# Designing a minibinder against a DUF2786 domain-containing protein

The target is a DUF2786 domain-containing protein, and the sequence shown may be one domain of it.

Target sequence: MDRKILEKIKKCLRLAKSSNANEAATAMRQAQKLMEMHGITSDDISISDVETATSNAGAGKNPPTYIAMLANMIADAFGAELVYGAKHDGYKWSGYFEFYGLGGNAEIAGYAFEVLGRHLKRDRSNYMSGLNKRIKRTTKVRRGDLYAEAWIYAVAMQVSKHQRSESENSIIAAYKAKRWDKPLENLKTRDNTKGRSNHDYDALRQGGRDGQKVSFHQGVKGDKRTGIGRDKLALAHSAGGY

The binder is a minibinder of 67 residues: a short strand near its start, a loop, then two helices.

Starting design: VVHFNGSPDPSGNQRPSRPVLEVARELLQEWLRRAREAGSPEAAEFARQLAQAERDLVERAAIEAAR

Folding the sequences together gives this model.
Amino acid sequence: MDRKILEKIKKCLRLAKSSNANEAATAMRQAQKLMEMHGITSDDISISDVETATSNAGAGKNPPTYIAMLANMIADAFGAELVYGAKHDGYKWSGYFEFYGLGGNAEIAGYAFEVLGRHLKRDRSNYMSGLNKRIKRTTKVRRGDLYAEAWIYAVAMQVSKHQRSESENSIIAAYKAKRWDKPLENLKTRDNTKGRSNHDYDALRQGGRDGQKVSFHQGVKGDKRTGIGRDKLALAHSAGGY
Amino acid sequence: VVHFNGSPDPSGNQRPSRPVLEVARELLQEWLRRAREAGSPEAAEFARQLAQAERDLVERAAIEAAR
């Protein structure tokens, strides 16, 4: 859908509110004609400001629960909504989060998810690599996922939820209803944290400690340009070494 | 390609927005249960820290509700 056509229709609709009856009628006819010619509905006009951003989840059709926790925390922090997309290429499933929102919120959320996701993955991997080699794989995964949950909790406590206006909420709800004409199924995640272990508390302790060190606020508050942008530049200068 | 709601919320109403502080409190309560079940002095100390974190979270939620 051509963005220039949408702006032309919006201009005509503004003119349709003119106190000059002939001008208003002419502008309304022109708006309706453009909408019919391009298949653009009144809902399309209302939601045209909604933007999207996609970030790979690093997972298949059913991601680990902690990855969905991270994406949801970030969406709340930046006032974006999200869906999980899963694509099958004939061989395997690849999953991604799609953030949607207003005022650049989706782009910032997508970037934050990529940055924080890489940081979490590195910290979780480092924690798991230090566990005793004789520990069963399922126990290592449980502790790694508990570590990740506590890490995300610690980051979440650094931020406040973005407050959207009722007008913004209505626009985003209309976008969702138009984009997906039936209610979406809820994402099913793999919760690997179930089970009992007297030593699981250490994973939580380490995750919380490491998450507290994460500088989310530099990305949101500490730099007028945005600290997230600085983090992105720093990663680029380090040659994106992973 | 298939799409899912990004939240693992089982509600069918599409918008059961759970306050982030409420979700955090549920996580702390589960973690506290695990720490208390461990039975060691180190786990007991961590459980005290989690109990304090839960009290702080309740206070933060009360302050936000009063605004």
């Amino acid at each position: 859908m051509d963005r220039k056509i949408l702006e032309k229709i919006k201009k005509c609709l503004r003119l349709a509110k003119s106190s000059n009856a002939n001008e208003a009628a002419t502008a309304m006819r022109q708006a309706q004609k453009l909408m019919e010619m391009h298949g653009i509905t009144s809902d399309d006009i209302s939601i045209s400001d909604v933007e999207t951003a996609t970030s790979n989840a690093g997972a298949g059709k059913n991601p680990p629960t902690y990855i969905a926790m991270l994406a949801n925390m970030i969406a709340d922090a930046f006032g974006a909504e999200l869906v999980y997309g899963a694509k099958h290429d004939g061989y395997k499933w690849s999953g991604y989060f799609e953030f949607y929102g207003l005022g650049g919120n989706a782009e910032i959320a997508g970037y934050a998810f990529e940055v924080l996701g890489r940081h979490l993955k590195r910290d979780r991997s480092n924690y798991m690599s230090g566990l005793n080699k004789r520990i069963k794989r399922t126990t290592k995964v449980r502790r790694g996922d508990l570590y990740a949950e506590a890490w995300i909790y610690a980051v979440a406590m650094q931020v406040s939820k973005h407050q959207r206006s009722e007008s913004e909420n209505s626009i985003i709800a209309a976008y969702k209803a138009k984009r997906w004409d039936k209610p979406l199924e809820n994402l099913k995640t793999r919760d690997n944290t179930k089970g009992r272990s007297n030593h699981d508390y250490d994973a939580l302790r380490q995750g919380g400690r490491d998450g507290q060190k994460v500088s989310f606020h530099q990305g949101v508050k500490g730099d007028k340009r945005t600290g997230i942008g600085r983090d992105k530049l720093a990663l680029a200068h380090s040659a994106g070494g992973y | 390609v298939v799409h899912f709601n990004g939240s693992p919320d089982p509600s069918g109403n599409q918008r059961p927005s759970r306050p982030v502080l409420e979700v955090a409190r549920e996580l702390l309560q589960e973690w506290l249960r695990r720490a208390r079940e461990a039975g060691s002095p180190e786990a007991a100390e961590f459980a005290r820290q989690l109990a304090q974190a839960e009290r702080d979270l309740v206070e933060r939620a009360a302050i936000e509700a009063a605004r």

In the starting model, the binder's strand runs beside a target strand, with backbone hydrogen bonds from Val2 to target Ala86 and from Phe4 to target Tyr84. Binder Asn5 reaches the target loop around Leu184 to Leu187. The first helix sets Ala24, Leu28 and Trp31 against target Tyr153, while Arg34 pairs with target Asp200 and Glu37 with target Arg196. The second helix adds Ala43 on target Tyr201 and Phe46 on target Leu204 and Arg205.

The structures, and the direction of every binding change, are computer predictions that no measurement has confirmed. Each variant is built on the best design so far, called the baseline.

## 1. Aspartate 9 to serine

Seemingly, the aspartate 9 to serine variant's predicted affinity for the target is higher than the baseline's. Residue 9 sits in the loop after the strand. Asp9 only grazes target Asn186, and Ser9 has no lasting contact at all. The contacts therefore don't explain the gain; perhaps a charge with no partner is simply no loss here. Ser9 joins the baseline.

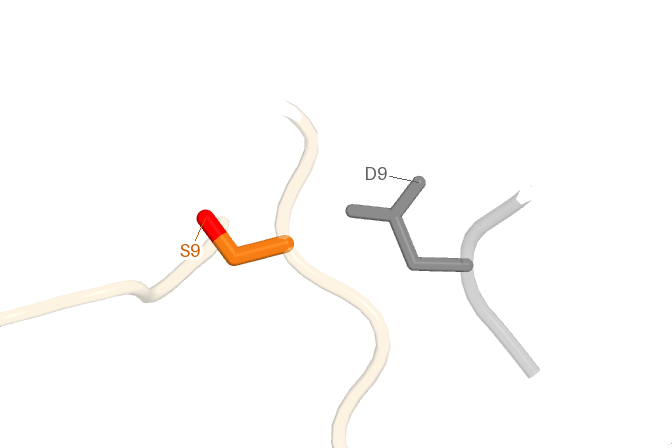
Aspartate 9 to serine, with the old side chain in gray and the new one in orange; no target residue (blue) is close enough to be drawn. Throughout, dashed lines are the polar contacts of just the one model drawn; the text follows the consensus of the predictions, so the two can differ.

## 2. Alanine 24 to lysine

Alanine 24 to lysine leaves the design a much weaker binder, by prediction. Ala24, on the first helix, rests against the ring of target Tyr153. With Lys24 the model finds no dependable placement for the binder, so no new contact can be read. A likely reason is that a long, charged side chain suits this spot beside an aromatic ring less well than a small nonpolar one. The baseline keeps Ala24.

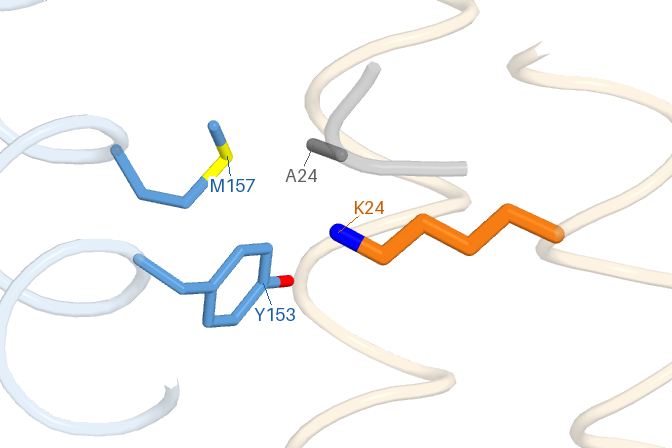
Alanine 24 to lysine, laid onto the earlier design's pose, near target Tyr153 and Met157.

## 3. Serine 7 to glycine

The serine 7 to glycine substitution is predicted to reduce affinity for the target greatly. Ser7 lies in the loop just after the strand and makes only slight contact with target Asn72. The glycine variant has no trustworthy pose. So little contact is at stake that it cannot account for the size of the drop; glycine's greater flexibility may loosen the loop, but that is a guess. Ser7 stays.

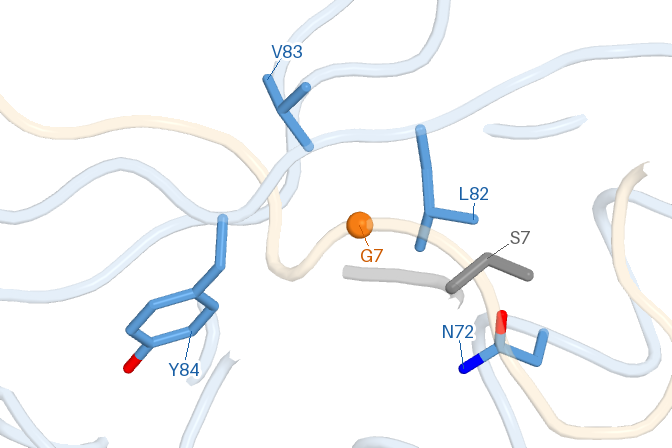
Serine 7 to glycine, laid onto the earlier design's pose, near target Asn72, Leu82, Val83 and Tyr84.

## 4. Glycine 6 to valine

Carrying valine in place of glycine 6, the binder is predicted to be badly impaired in binding relative to the baseline. The backbone of Gly6 hydrogen-bonds to target Asn72. Val6 instead packs against target Leu82, Val83, Tyr84 and Phe97, and the whole pose shifts. His3 gains contact with target Val83, but Val2 leaves target Trp93, Asn5 loses its hydrogen bond to target Asn186, and Arg60 loses one to the backbone of target Val159. The added bulk probably disturbs more than its nonpolar contacts repay. Gly6 is retained.

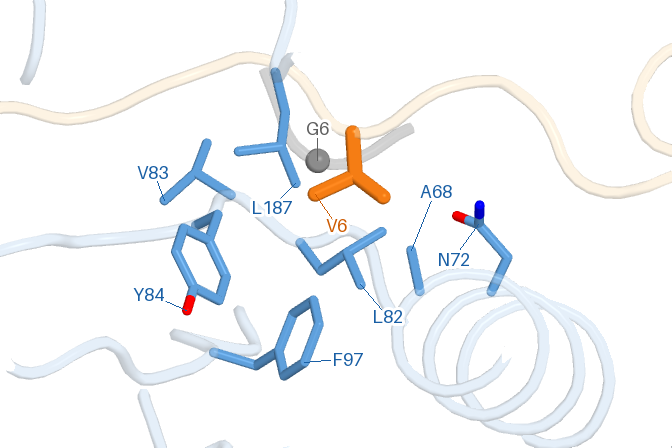
Glycine 6 to valine, with target Ala68, Asn72, Leu82, Val83, Tyr84, Phe97 and Leu187.

## 5. Alanine 43 to glycine

The alanine 43 to glycine variant is classed, by prediction, as strongly affinity-reducing. Ala43, on the second helix, packs on target Tyr201; Gly43 hardly meets it. Elsewhere, Pro8 gains target Ala68, while His3 loses target Leu184 and Arg34 loses its salt bridge with target Asp200. Removing even a small nonpolar side chain seems to cost contact with the tyrosine, though the distant losses may matter as much. The baseline is unchanged.

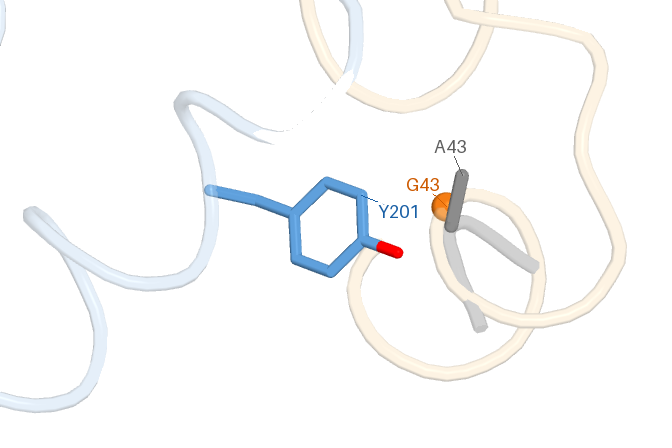
Alanine 43 to glycine, with the old binder laid onto the new pose, near target Tyr201.

## 6. Glutamate 37 to phenylalanine

Seemingly, the glutamate 37 to phenylalanine variant's predicted affinity is far lower than the baseline's. Glu37, on the first helix, forms a salt bridge with target Arg196. The model gives the phenylalanine variant no reliable position on the target. Phenylalanine has no charge to offer the arginine, which is the simplest explanation available. Glu37 remains.

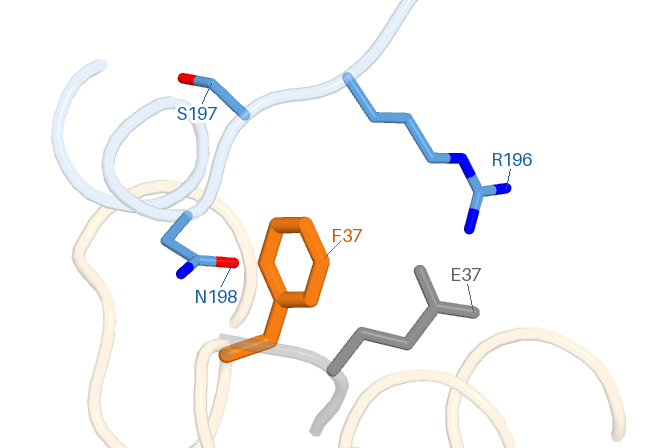
Glutamate 37 to phenylalanine, laid onto the earlier design's pose, near target Arg196, Ser197 and Asn198.

## 7. Glutamate 37 to leucine

Glutamate 37 to leucine leaves the design a weaker binder, by prediction, though the drop is smaller than with phenylalanine. The same salt bridge to target Arg196 disappears, and Leu37 merely brushes target Arg196 and Asn198. Arg60 also loses its hydrogen bond to the backbone of target Val159. Both uncharged replacements do worse than glutamate, consistent with a useful negative charge here. Glu37 again stays.

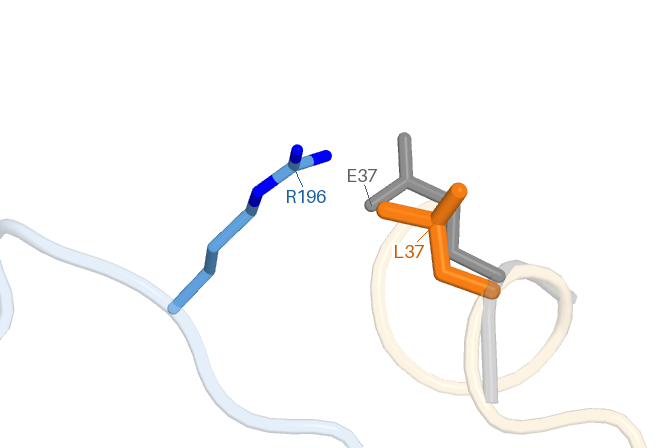
Glutamate 37 to leucine, near target Arg196.

## 8. Leucine 28 to isoleucine

The leucine 28 to isoleucine substitution is predicted to reduce affinity for the target sharply. Residue 28 faces target Tyr153 from the first helix, and both side chains pack on it. Glu42 gains contact with target Tyr201, Val2 loses target Trp93, and Arg33 moves away from the like charge of target Arg196. Leucine and isoleucine match in size and polarity, so these contacts don't explain so large a fall. Leu28 is kept.

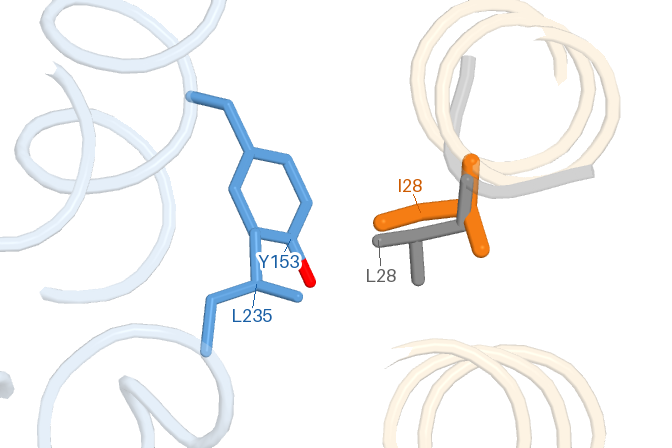
Leucine 28 to isoleucine, near target Tyr153 and Leu235.

## 9. Glutamate 30 to leucine

Carrying leucine in place of glutamate 30, the binder is predicted to be severely impaired in binding relative to the baseline. In the baseline, Glu30 on the first helix forms a salt bridge with target Arg196, the same arginine that Glu37 engages. The leucine variant yields no pose worth trusting. The loss of a negative charge beside an arginine is the likely cause. Glu30 stays in place.

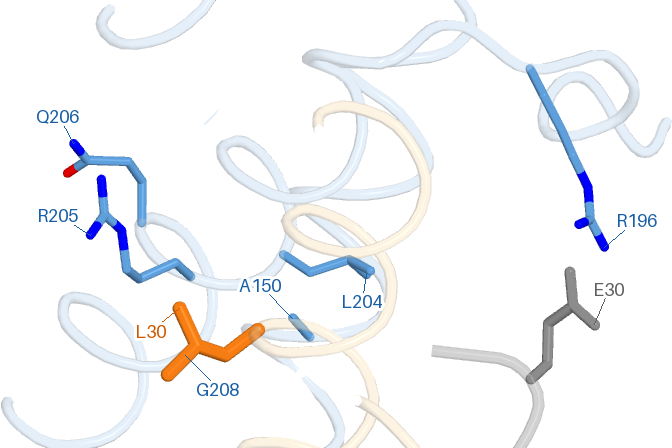
Glutamate 30 to leucine, laid onto the earlier design's pose, near target Ala150, Arg196, Leu204, Arg205, Gln206 and Gly208.

## 10. Phenylalanine 4 to tyrosine

The phenylalanine 4 to tyrosine variant is classed, by prediction, as strongly affinity-reducing. Phe4 sits in the strand, packed among target Lys61, Tyr84, Glu185, Asn186 and Leu187, with a backbone hydrogen bond to Tyr84. With Tyr4 the model cannot place the binder dependably. Tyrosine keeps the aromatic ring but adds a polar hydroxyl, which this packed site may not accommodate. Phe4 is carried on.

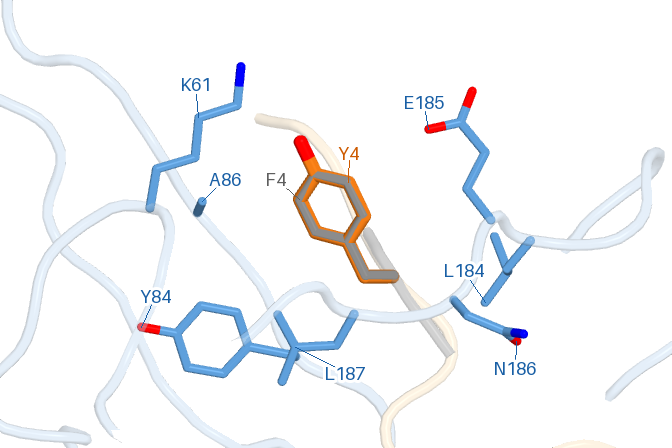
Phenylalanine 4 to tyrosine, near target Lys61, Tyr84, Ala86, Leu184, Glu185, Asn186 and Leu187.

## 11. Glutamate 42 to tyrosine

Seemingly, the glutamate 42 to tyrosine variant's predicted affinity is far lower than the baseline's. Glu42, on the second helix, lightly touches target Tyr201 and Arg205. The tyrosine variant has no settled pose. Losing a negative charge near Arg205 may contribute, but such faint contacts cannot explain the full effect. Glu42 stays.

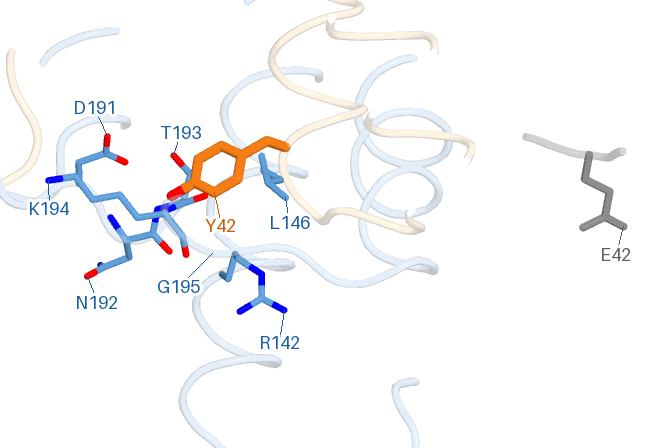
Glutamate 42 to tyrosine, laid onto the earlier design's pose, near target Arg142, Leu146, Asp191, Asn192, Thr193, Lys194 and Gly195.

## 12. Histidine 3 to tryptophan

Histidine 3 to tryptophan leaves the design a much stronger binder, by prediction. His3, in the strand, hydrogen-bonds to target Tyr96 and packs on target Trp180 and Leu184. Trp3 keeps all three neighbors in packing contact and adds Val83, Tyr84, Gly85 and Glu98. The pose shifts: Val1 gains target Gly85, Gln14 a hydrogen bond to target Asn72, and Pro16 target Tyr153, while Val20, Leu27 and Leu28 lose target Asp76, Met69 and Tyr153 respectively. The large aromatic surface probably suits this mostly nonpolar and aromatic pocket. Trp3 joins Ser9 in the new baseline.

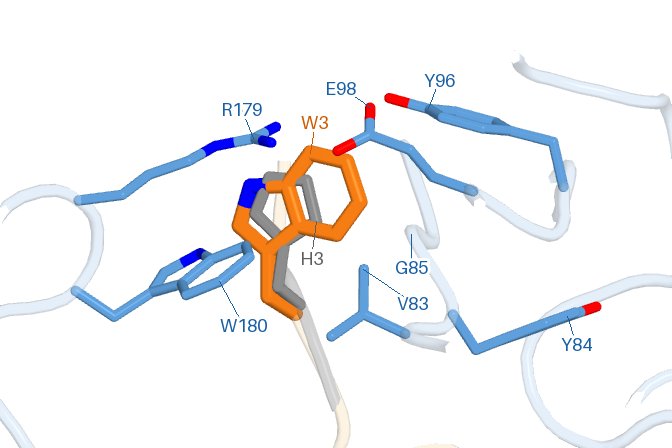
Histidine 3 to tryptophan, with target Val83, Tyr84, Gly85, Tyr96, Glu98, Arg179 and Trp180.

## 13. Arginine 34 to methionine

The arginine 34 to methionine substitution is predicted to reduce affinity for the target greatly. In the new baseline, Arg34 on the first helix packs on target Tyr242. Met34 lies instead against target Arg196, Ser197, Asp200 and Leu204 in a shifted pose. Leu28 regains target Tyr153, Glu30 its salt bridge with target Arg196, and Trp31 target Glu149. In exchange, Pro8 and Gln14 let go of target Asn72, and Pro16 of target Tyr153. The gains evidently don't compensate, perhaps because the loop contacts and the arginine's charge matter more. Arg34 remains.

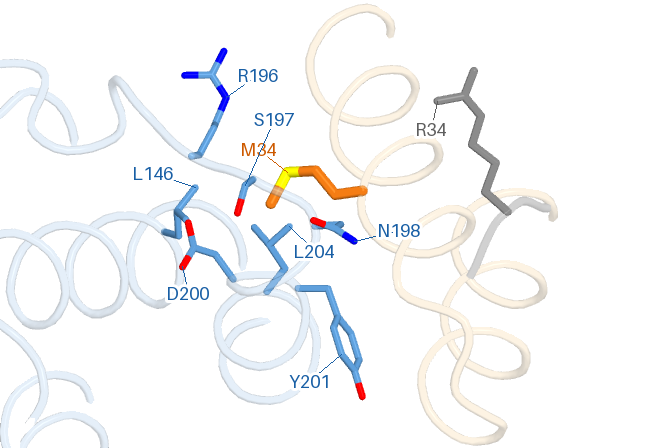
Arginine 34 to methionine, with the old binder laid onto the new pose, near target Leu146, Arg196, Ser197, Asn198, Asp200, Tyr201 and Leu204.

## 14. Phenylalanine 4 to threonine

Carrying threonine in place of phenylalanine 4, the binder is predicted to be heavily impaired in binding relative to the baseline. Phe4 still packs on target Lys61, Tyr84, Glu185, Asn186 and Leu187. Thr4 holds no lasting contact, and the binder adopts a different pose. A small, polar side chain probably cannot replace the ring's nonpolar surface. Phe4 is kept once more.

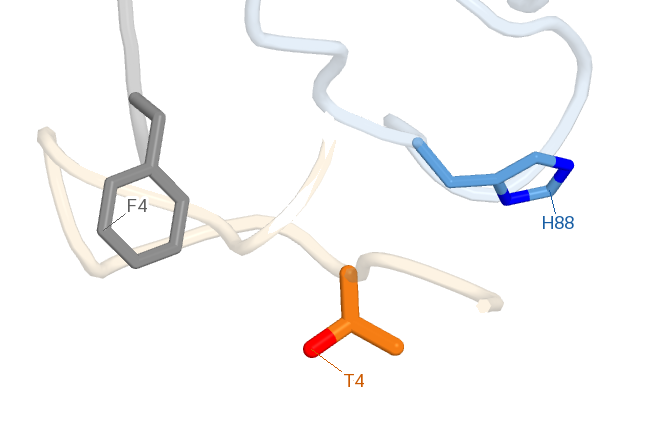
Phenylalanine 4 to threonine, with the old binder laid onto the new pose, near target His88.

## 15. Glycine 6 to isoleucine

The glycine 6 to isoleucine variant is classed, by prediction, as strongly affinity-reducing. The backbone of Gly6 now hydrogen-bonds to target Asn72 and to the backbone of target Leu82. Ile6 trades these for packing on target Leu82, Val83, Tyr84 and Phe97, in a different pose. As with valine, added bulk appears to cost more than its nonpolar contacts return. Gly6 stays.

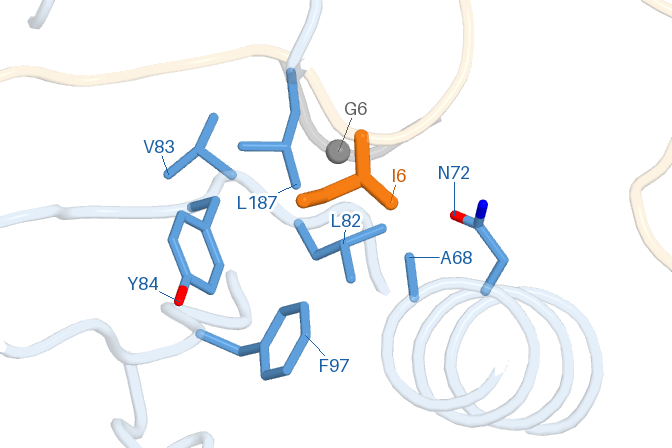
Glycine 6 to isoleucine, with target Ala68, Asn72, Leu82, Val83, Tyr84, Phe97 and Leu187.

## The best design and what this target wants

The best design carries two replacements, serine at 9 and tryptophan at 3, and is predicted to bind far better than the start.

Final design: VVWFNGSPSPSGNQRPSRPVLEVARELLQEWLRRAREAGSPEAAEFARQLAQAERDLVERAAIEAAR

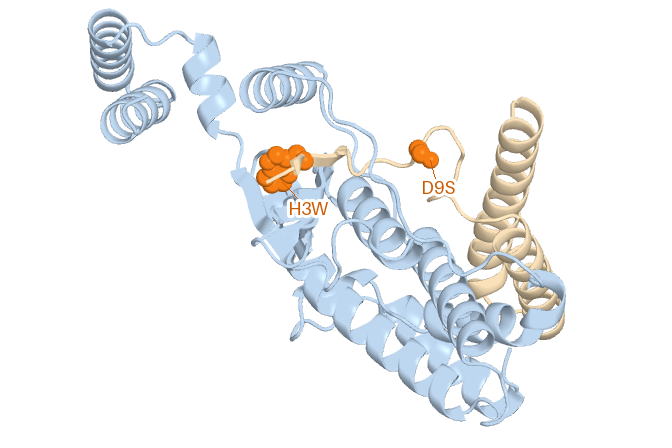
The whole final complex, target in pale blue and binder in pale orange, with the side chains that differ from the start as orange spheres.

The predictions favor a binder whose strand carries much of the interface. Position 3 wants a broad aromatic side chain to fill the site between target Val83 and Trp180. Position 4 wants phenylalanine: neither a hydroxylated ring nor a small polar side chain serves. Position 6 wants glycine, whose backbone bonds to target Asn72; branched nonpolar side chains there are best avoided, however many contacts they make. Serine is favored over glycine at 7 and over aspartate at 9, for reasons the contacts leave open.

On the helices, the predictions favor small, nonpolar alanine at 24 and 43, leucine at 28, and arginine at 34. Glutamate is favored at 30 and 37, where a negative charge can meet target Arg196, and at 42, where the reason is less clear. Apart from arginine 34, these helix positions were tested only before tryptophan 3 shifted the pose, so their lessons carry over with some doubt. The general caution is to avoid putting charge against target Tyr153, removing charge near target Arg196, or adding bulk where the backbone itself makes the contact.